Changing a nanobody against RidA, one residue at a time

The target is the enamine deaminase RidA from Microbacteriaceae: MTTLTIGPDRQAIVTTLWTPFYESSGVPAAIRDGDVLRATGHTGEDEDLTFSADAAHQIRRTFVNLGGTLQEAGFAWADVVELRSFHVGLRDQAEALQAIADEFLGRPLPAWTAVGVPELWDEGSVVEMSCTAVRRGR

The starting binder is a nanobody, numbered sequentially along its chain: QVQLQESGGGLVQPGGSLRLSCAASGSLDNVLQVGWYRQVPGKERELVATIIFDGKTFFADSARGRFTISRGNAKNTVYLQMNNLKPEDTAVYYCWSVEALFFRIQTWGQGTQVTVSS

Backbone model:
């Protein structure tokens, strides 16, 4: 993992998995500004970087991948105050999404906007999530 | 975007071996991953083996222990060594790469036939 100082108390977070993406696009995995982290959209690829045809599996992988960025930046799921998620076929995913989210998130859930979209950035991707996390004094 | 050309397919008896080669038309320096898929007529392509940007390799369950994958970036070549071949390995094998540009861009070869029969 690489952290890049880009201003007073501000860093770009480039995880190992994000390195080729950052080098090609300039978009880091997250920006940390003091105690606030803003994570870029993460998708549900497996460790072999391919996307499962099973949407529930992609949902779980998206939480795992975004969780990896949170942890490497020094944040926890409990720090997440806002979640945005984007879905190809949202209504077909809704039951699995709630069940899997409950495994990672506590109640009350963060502020959450989930929307259906006709396509996502990568071919085969059907779930993408970004978030804002806040930690105080940790 | 690179172009990919497979070679090395053919007819082989069960238990035999084949080495597939994939030649890339250009640099693989920015490749997120390279690998091999296979397709039986009437079925979707399935991943056989891949090497990702950090050198880690991954294999389908059906290939693990029998196949190996390697690449030589200086030669712009990806190899699939297939040992102990079985009739169920009969398929068209495609070389495949993914470039990490602004988004992922996939490139496919034209395929090479592997037939395993007695």
């Amino acid at each position: 993992m690489t952290t890049l100082t880009i201003g007073p108390d501000r860093q770009a977070i480039v995880t190992t998995l994000w390195t080729p993406f950052y080098e090609s696009s300039g978009v880091p995995a997250a920006i940390r500004d003091g105690d606030v982290l803003r994570a870029t959209g993460h998708t549900g690829e497996d460790e072999d970087l391919t996307f499962s045809a099973d949407a529930a599996h992609q949902i779980r992988r998206t939480f795992v991948n975004l969780g990896g960025t949170l942890q490497e930046a020094g944040f926890a799921w409990a720090d997440v105050v806002e979640l945005r998620s984007f879905h190809v076929g949202l209504r077909d995913q809704a039951e699995a999404l709630q069940a899997i989210a409950d495994e990672f998130l506590g109640r009350p859930l963060p502020a959450w906007t989930a929307v259906g979209v006709p396509e996502l950035w990568d071919e085969g991707s059907v779930v993408e999530m970004s978030c804002t996390a806040v930690r105080r004094g940790r | 975007q690179v172009q990919l050309q497979e070679s090395g397919g053919g007819l082989v008896q069960p238990g035999g071996s084949l080495r597939l080669s994939c030649a890339a038309s250009g640099s693989l320096d920015n490749v997120l991953q390279v690998g091999w898929y296979r397709q039986v007529p009437g079925k979707e392509r399935e991943l056989v083996a891949t090497i990702i940007f950090d050198g880690k390799t991954f294999f389908a369950d059906s290939a693990r222990g029998r196949f190996t994958i390697s690449r030589g970036n200086a030669k712009n070549t990806v190899y699939l060594q297939m040992n102990n071949l079985k009739p169920e390995d009969t398929a068209v094998y495609y070389c495949w790469s993914v470039e990490a540009l602004f988004f992922r861009i996939q490139t496919w070869g034209q395929g090479t036939q592997v037939t395993v029969s007695s």

Every structure and outcome here is a computed prediction, and none has been tested in the laboratory.

We begin with F103H, in the binder's CDR3, and it is predicted to improve binding. Phe103 rests against the target's Trp121. Histidine keeps that contact and adds a hydrogen bond to the same residue, so a flat ring with polar nitrogens seems to suit this spot. The mutant becomes our parent sequence, the design on which further changes are made.

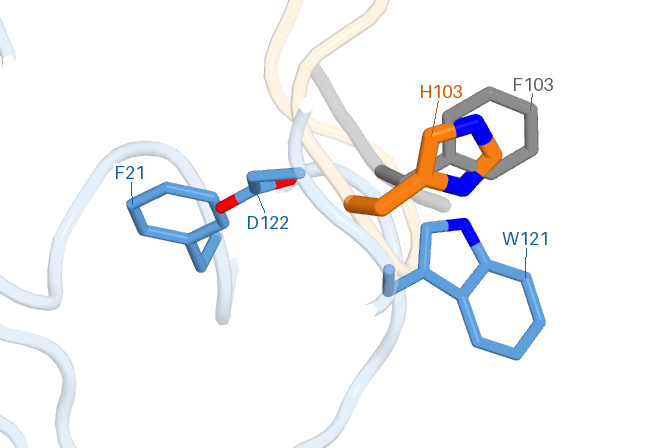
F103H is shown near the target's Phe21, Trp121 and Asp122, with the old side chain gray, the new one orange and target residues blue. Each close-up shows one of several predicted models, with close polar atoms joined by dashes; the text follows the consensus of the predictions, so the two can differ.

Next comes Q33N, in CDR1, and the predicted effect is positive. Both glutamine and asparagine hydrogen-bond to the backbone of the target's Asp48. The shorter amide may hold that bond with less freedom to lose, although the contacts alone show no difference. We carry Asn33 forward.

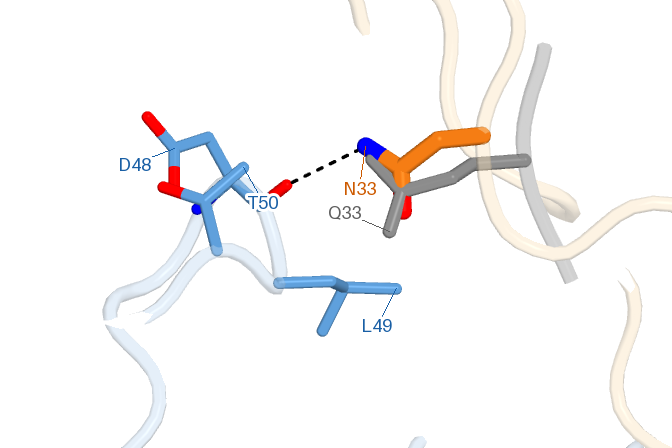
Q33N is shown with the target's Asp48, Leu49 and Thr50.

In CDR2, D54N leaves predicted binding about the same. Neither side chain makes a lasting contact with the target, so removing the charge probably goes unnoticed. The parent sequence keeps Asp54.

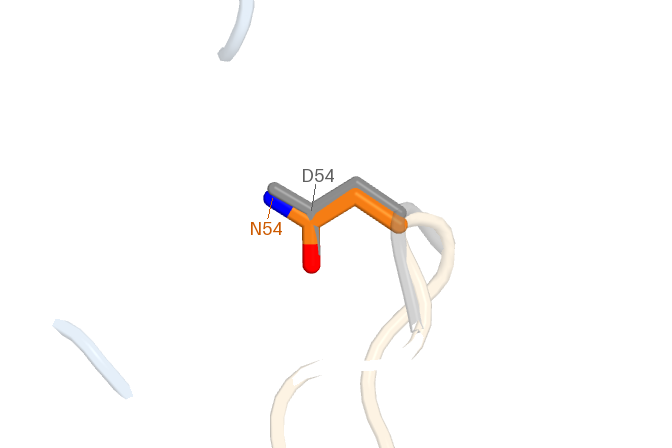
D54N is shown alone, with no target residue near enough to draw.

Back in CDR1, N33E is expected to hurt a great deal. The hydrogen bond to the target's Asp48 backbone disappears, and glutamate only grazes Asp48, Leu49 and Thr50. It lacks the amide's hydrogen-bond donor and brings a negative charge to an acidic loop, both plausible costs. Asn33 stays.

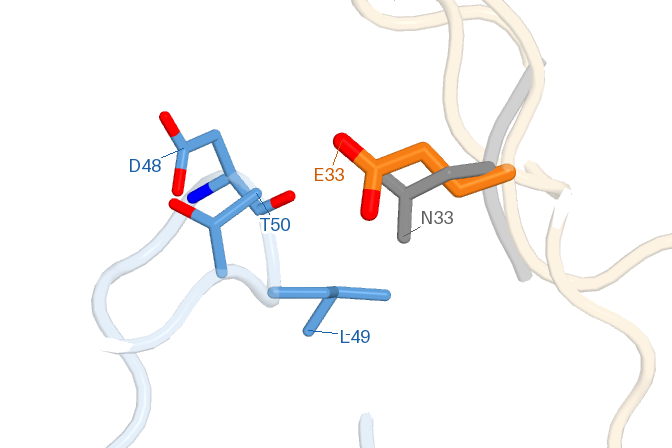
N33E is shown beside the target's Asp48, Leu49 and Thr50.

With F53L, in CDR2, the nanobody is more likely to bind, by the model. Phenylalanine lies against the target's helical Leu17 and Pro20, and also against Leu49. Leucine keeps only the helix contacts, and the binder's Leu32 loses touch with Pro20. Lost contacts hardly explain a gain, but perhaps the smaller hydrophobic group sits more comfortably on the helix. This mutant is the new parent sequence.

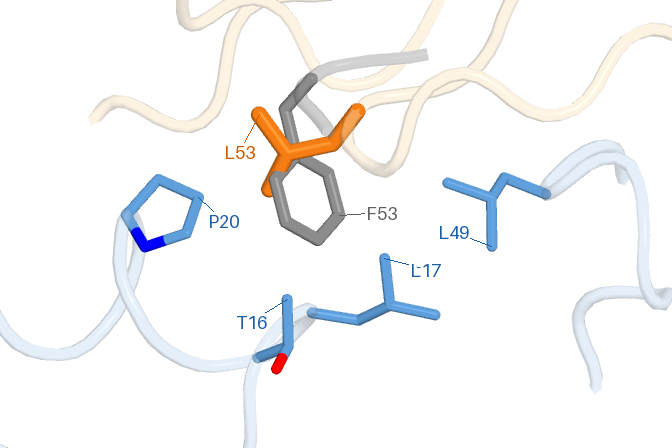
F53L is shown with the target's Thr16, Leu17, Pro20 and Leu49.

Now take R104E, in CDR3, which is predicted to impair binding severely. Arg104 forms salt bridges with the target's Glu45 and Asp122, makes a backbone hydrogen bond with Asp122, and nestles against Phe21 and Phe51. With glutamate, the model finds no reliable placement for the binder. The likely cause is that an acid now faces the acids that arginine paired with. We keep Arg104.

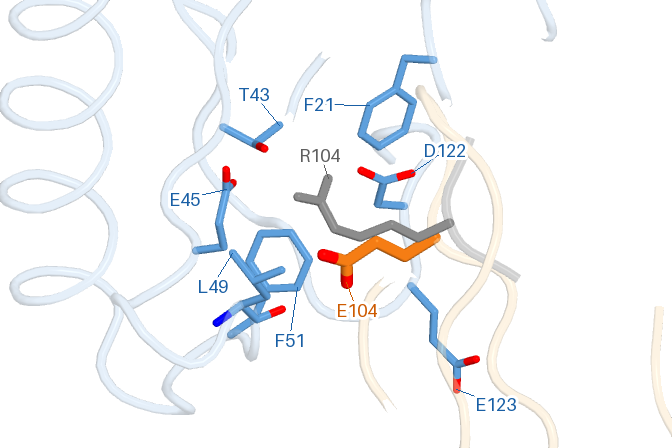
R104E is overlaid on the earlier design's pose, among the target's Phe21, Thr43, Glu45, Leu49, Phe51, Asp122 and Glu123.

For F58I, in CDR2, the predicted effect is strongly negative. The phenylalanine ring lies along the target's Glu47 and Asp48, whereas the isoleucine mutant has no trustworthy pose. Both side chains are hydrophobic, which suggests that the ring's flat shape or reach matters. Phe58 remains.

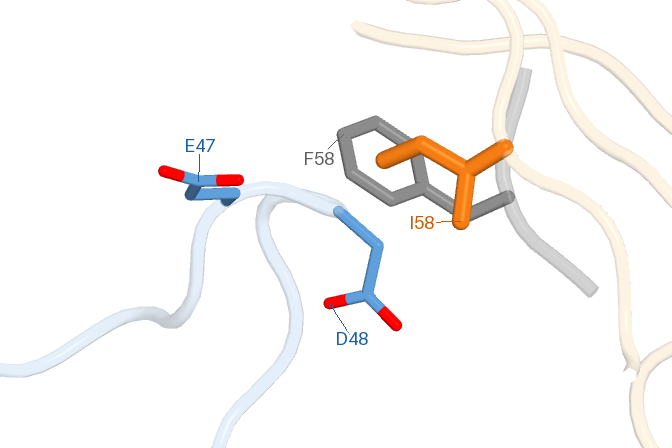
F58I is shown with the target's Glu47 and Asp48.

Returning to position 53, L53N is expected to hurt. Asparagine still touches the target's Leu17 and Pro20, and adds a hydrogen bond to the Thr16 backbone. The binder's Leu32 and Asp54 pick up contacts with Pro20 and Leu17, respectively, but its Phe102 loses a backbone hydrogen bond to the target's Ser24. A new hydrogen bond apparently does not repay putting a polar group on this hydrophobic patch, and we retain leucine.

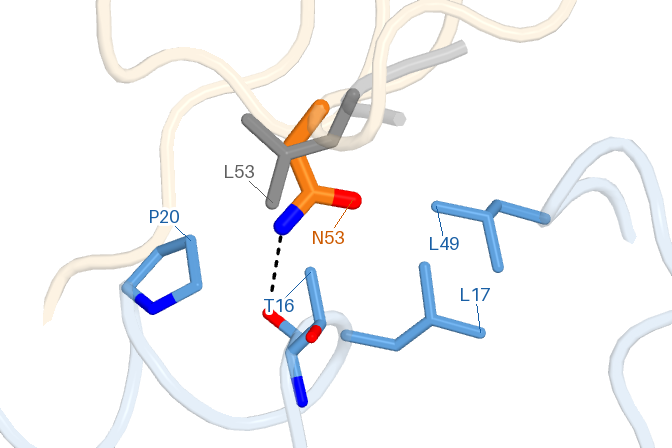
L53N is shown beside the target's Thr16, Leu17, Pro20 and Leu49.

The CDR3 change H103V makes the design far less likely to bind, by the model. Valine still touches the target's Trp121, but it has neither histidine's ring nor its hydrogen bond, and either loss could contribute. The parent sequence keeps His103.

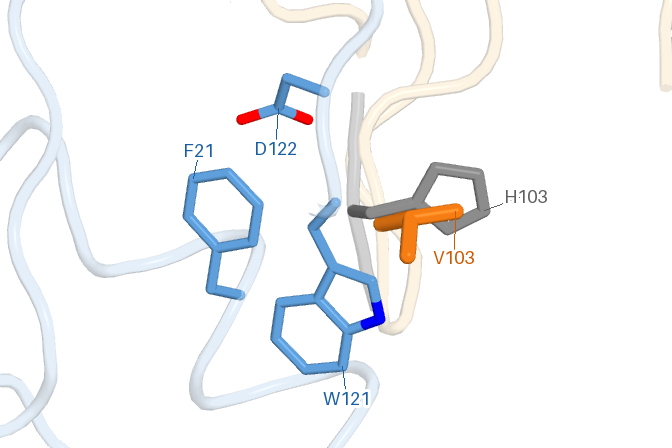
H103V is shown with the target's Phe21, Trp121 and Asp122.

With F58Y, the predicted effect is essentially neutral. Tyrosine preserves the ring's contact with the target's Glu47 and Asp48 and adds a hydrogen bond to the Glu47 backbone. That bond brings no evident gain, so the ring appears to be what counts. We continue with Phe58.

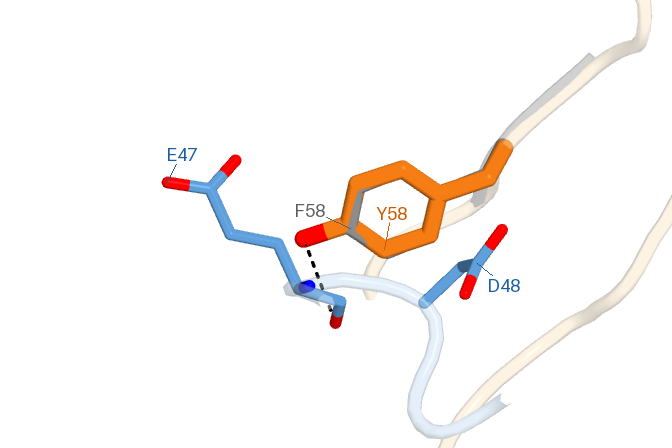
F58Y is shown beside the target's Glu47 and Asp48.

R104K keeps the positive charge in CDR3 and is predicted to impair binding. Lysine retains the salt bridge to the target's Glu45, the contact with Phe21 and the backbone bond to Asp122, but loses the Asp122 salt bridge and the Phe51 contact. The binder's Leu32 also comes away from the target's Leu49. Arginine's broad guanidinium group probably spans the acids in a way that lysine's compact tip cannot, and arginine stays.

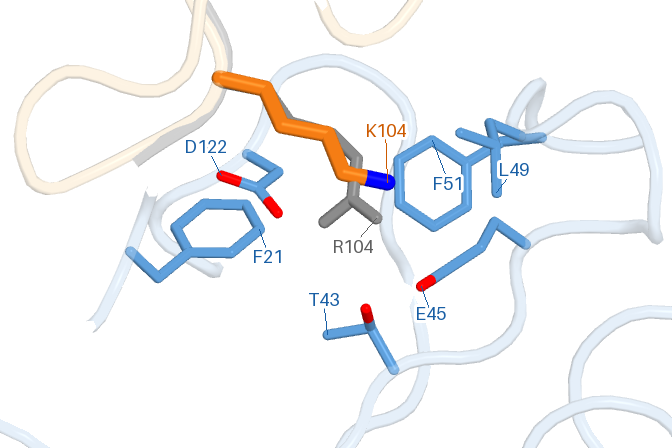
R104K is shown among the target's Phe21, Thr43, Glu45, Leu49, Phe51 and Asp122.

For N33T, in CDR1, we see a large negative predicted effect. Threonine keeps the hydrogen bond to the target's Asp48 backbone and presses against that residue, but the surroundings shift. The binder's Leu47 now touches the target's Thr50, and the binder's own Thr50 hydrogen-bonds to Asp48. Meanwhile, the binder's Leu32 trades the target's Phe21 for Pro20, its Ile52 leaves Leu49, and its Leu53 leaves Leu17. The short, branched side chain may keep its bond at the expense of the neighboring hydrophobic fit. We stay with Asn33.

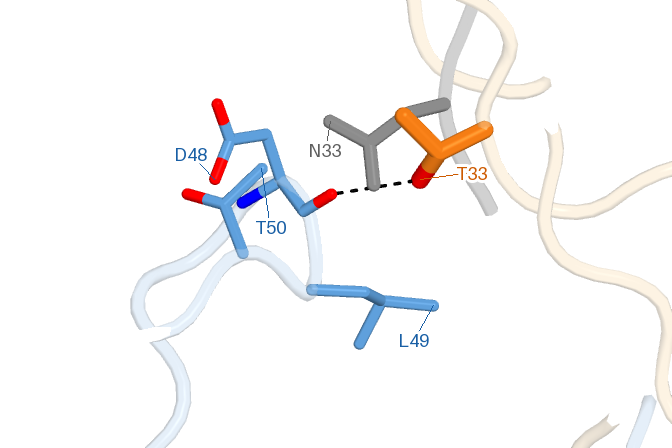
N33T is shown with the target's Asp48, Leu49 and Thr50.

In CDR2, I52F is expected to hurt badly. Isoleucine fits against the target's Asp48 and Leu49, while phenylalanine leaves the model unsure where the binder sits. The ring may be too bulky for this space, and the parent sequence is unchanged.

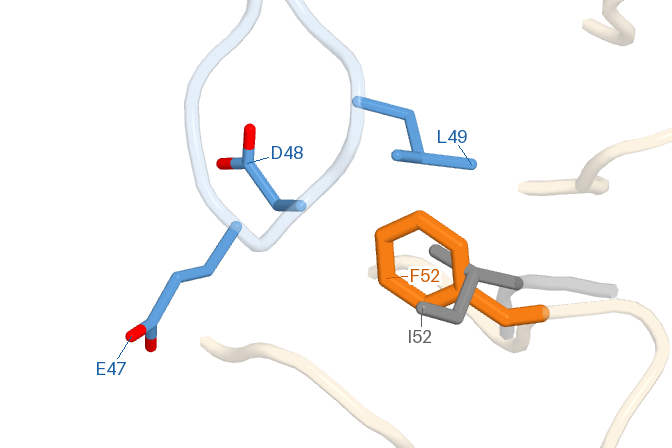
I52F is overlaid on the earlier design's pose, near the target's Glu47, Asp48 and Leu49.

Nearby, D54W is predicted to impair binding sharply. Aspartate only brushes the target's Leu17, whereas tryptophan spreads over Thr16, Leu17 and Pro20. The binder's Leu53 loses Leu17, and the backbone hydrogen bond to the target's Ser24 passes from the binder's Phe102 to its Leu101. The large ring seems to gain its contacts by displacing a better arrangement, so Asp54 remains.

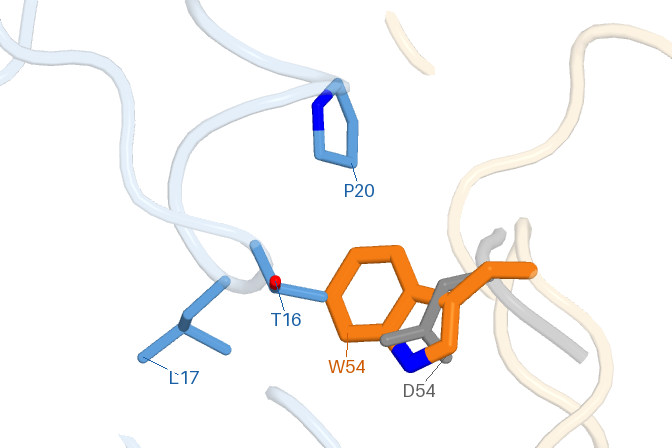
D54W is shown with the target's Thr16, Leu17 and Pro20, with the old binder overlaid on the new pose.

H103F restores the original CDR3 residue, and the mutant is much less likely to bind, by the model. The ring still meets the target's Trp121, but the hydrogen bond is gone. Since phenylalanine and valine both touch Trp121 and both fall short, histidine's advantage probably lies in that bond. We keep His103.

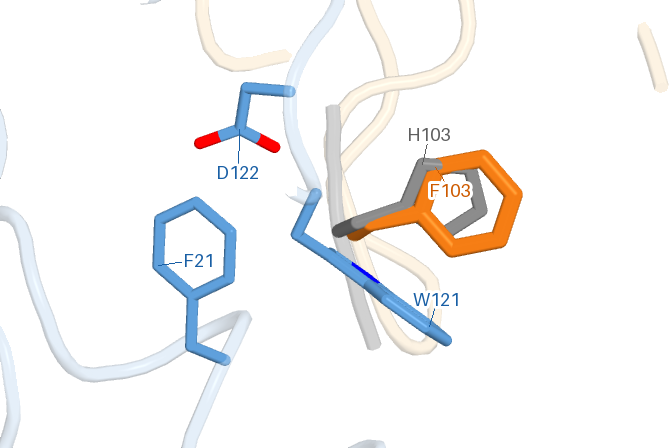
H103F is shown beside the target's Phe21, Trp121 and Asp122.

With I52P, the predicted effect is strongly negative. In place of isoleucine's fit against the target's Asp48 and Leu49, we get no dependable pose. Proline has less reach and constrains the backbone, so it may both leave a gap and distort CDR2. Ile52 stays.

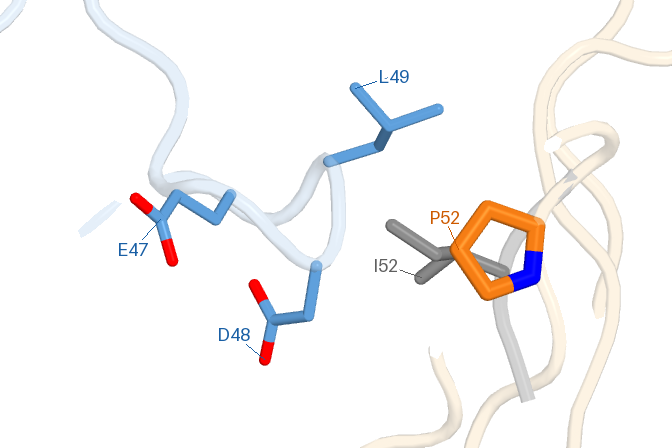
I52P is shown with the target's Glu47, Asp48 and Leu49.

F58N, also in CDR2, is expected to hurt greatly. The ring that covers the target's Glu47 and Asp48 gives way to a small amide, and the model cannot settle on a complex. Together with the isoleucine and tyrosine mutants, this points to a need for an aromatic ring. We keep Phe58.

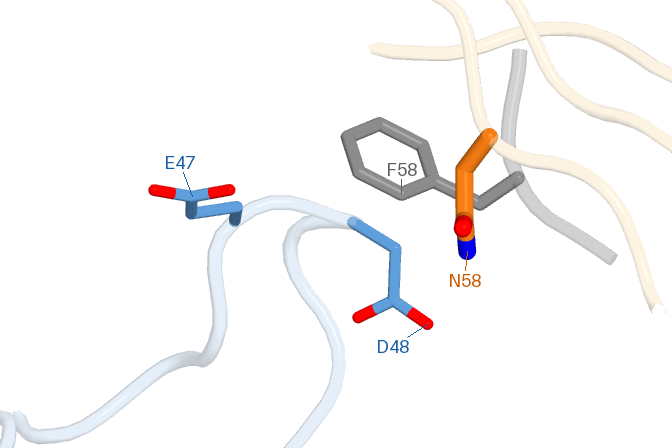
F58N is shown beside the target's Glu47 and Asp48.

The best design overall therefore carries F103H, Q33N and F53L. Its interface is modelled with confidence, and it is predicted to bind far better than the starting nanobody.

Here is its sequence: QVQLQESGGGLVQPGGSLRLSCAASGSLDNVLNVGWYRQVPGKERELVATIILDGKTFFADSARGRFTISRGNAKNTVYLQMNNLKPEDTAVYYCWSVEALFHRIQTWGQGTQVTVSS

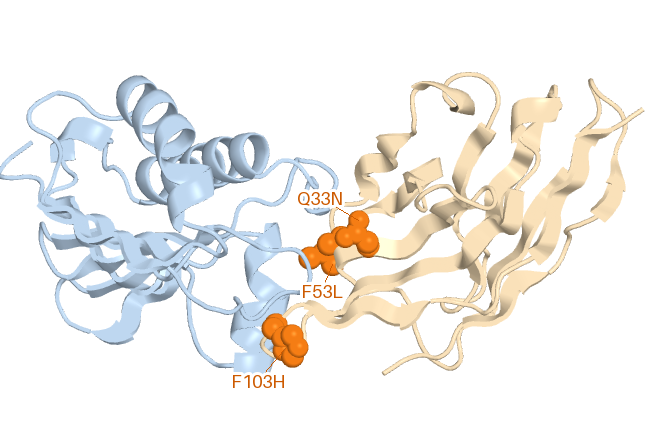
The whole final complex is shown with the target pale blue, the binder pale orange and the side chains that differ from the start as orange spheres.

So what does this target want from a binder? In CDR3, the predictions favor arginine at 104, bridging the target's Glu45 and Asp122, and histidine at 103, both touching and hydrogen-bonding to Trp121. Along the target's loop from Glu47 to Leu49, they favor a short amide at binder position 33, isoleucine at 52, and phenylalanine or tyrosine at 58. Against the target's helical Leu17 and Pro20, they favor a medium-sized hydrophobic residue, leucine, at 53. The binder's Leu32, Trp96, Ala100 and Phe102 also make contact, but their preferences are untested.

The predictions argue against acids at binder positions 33 and 104, threonine at 33, bulky rings at 52 and 54, proline at 52, and losing the ring at 58. An extra contact or hydrogen bond is no guarantee of better predicted binding, especially when the neighboring residues must shift to accommodate it.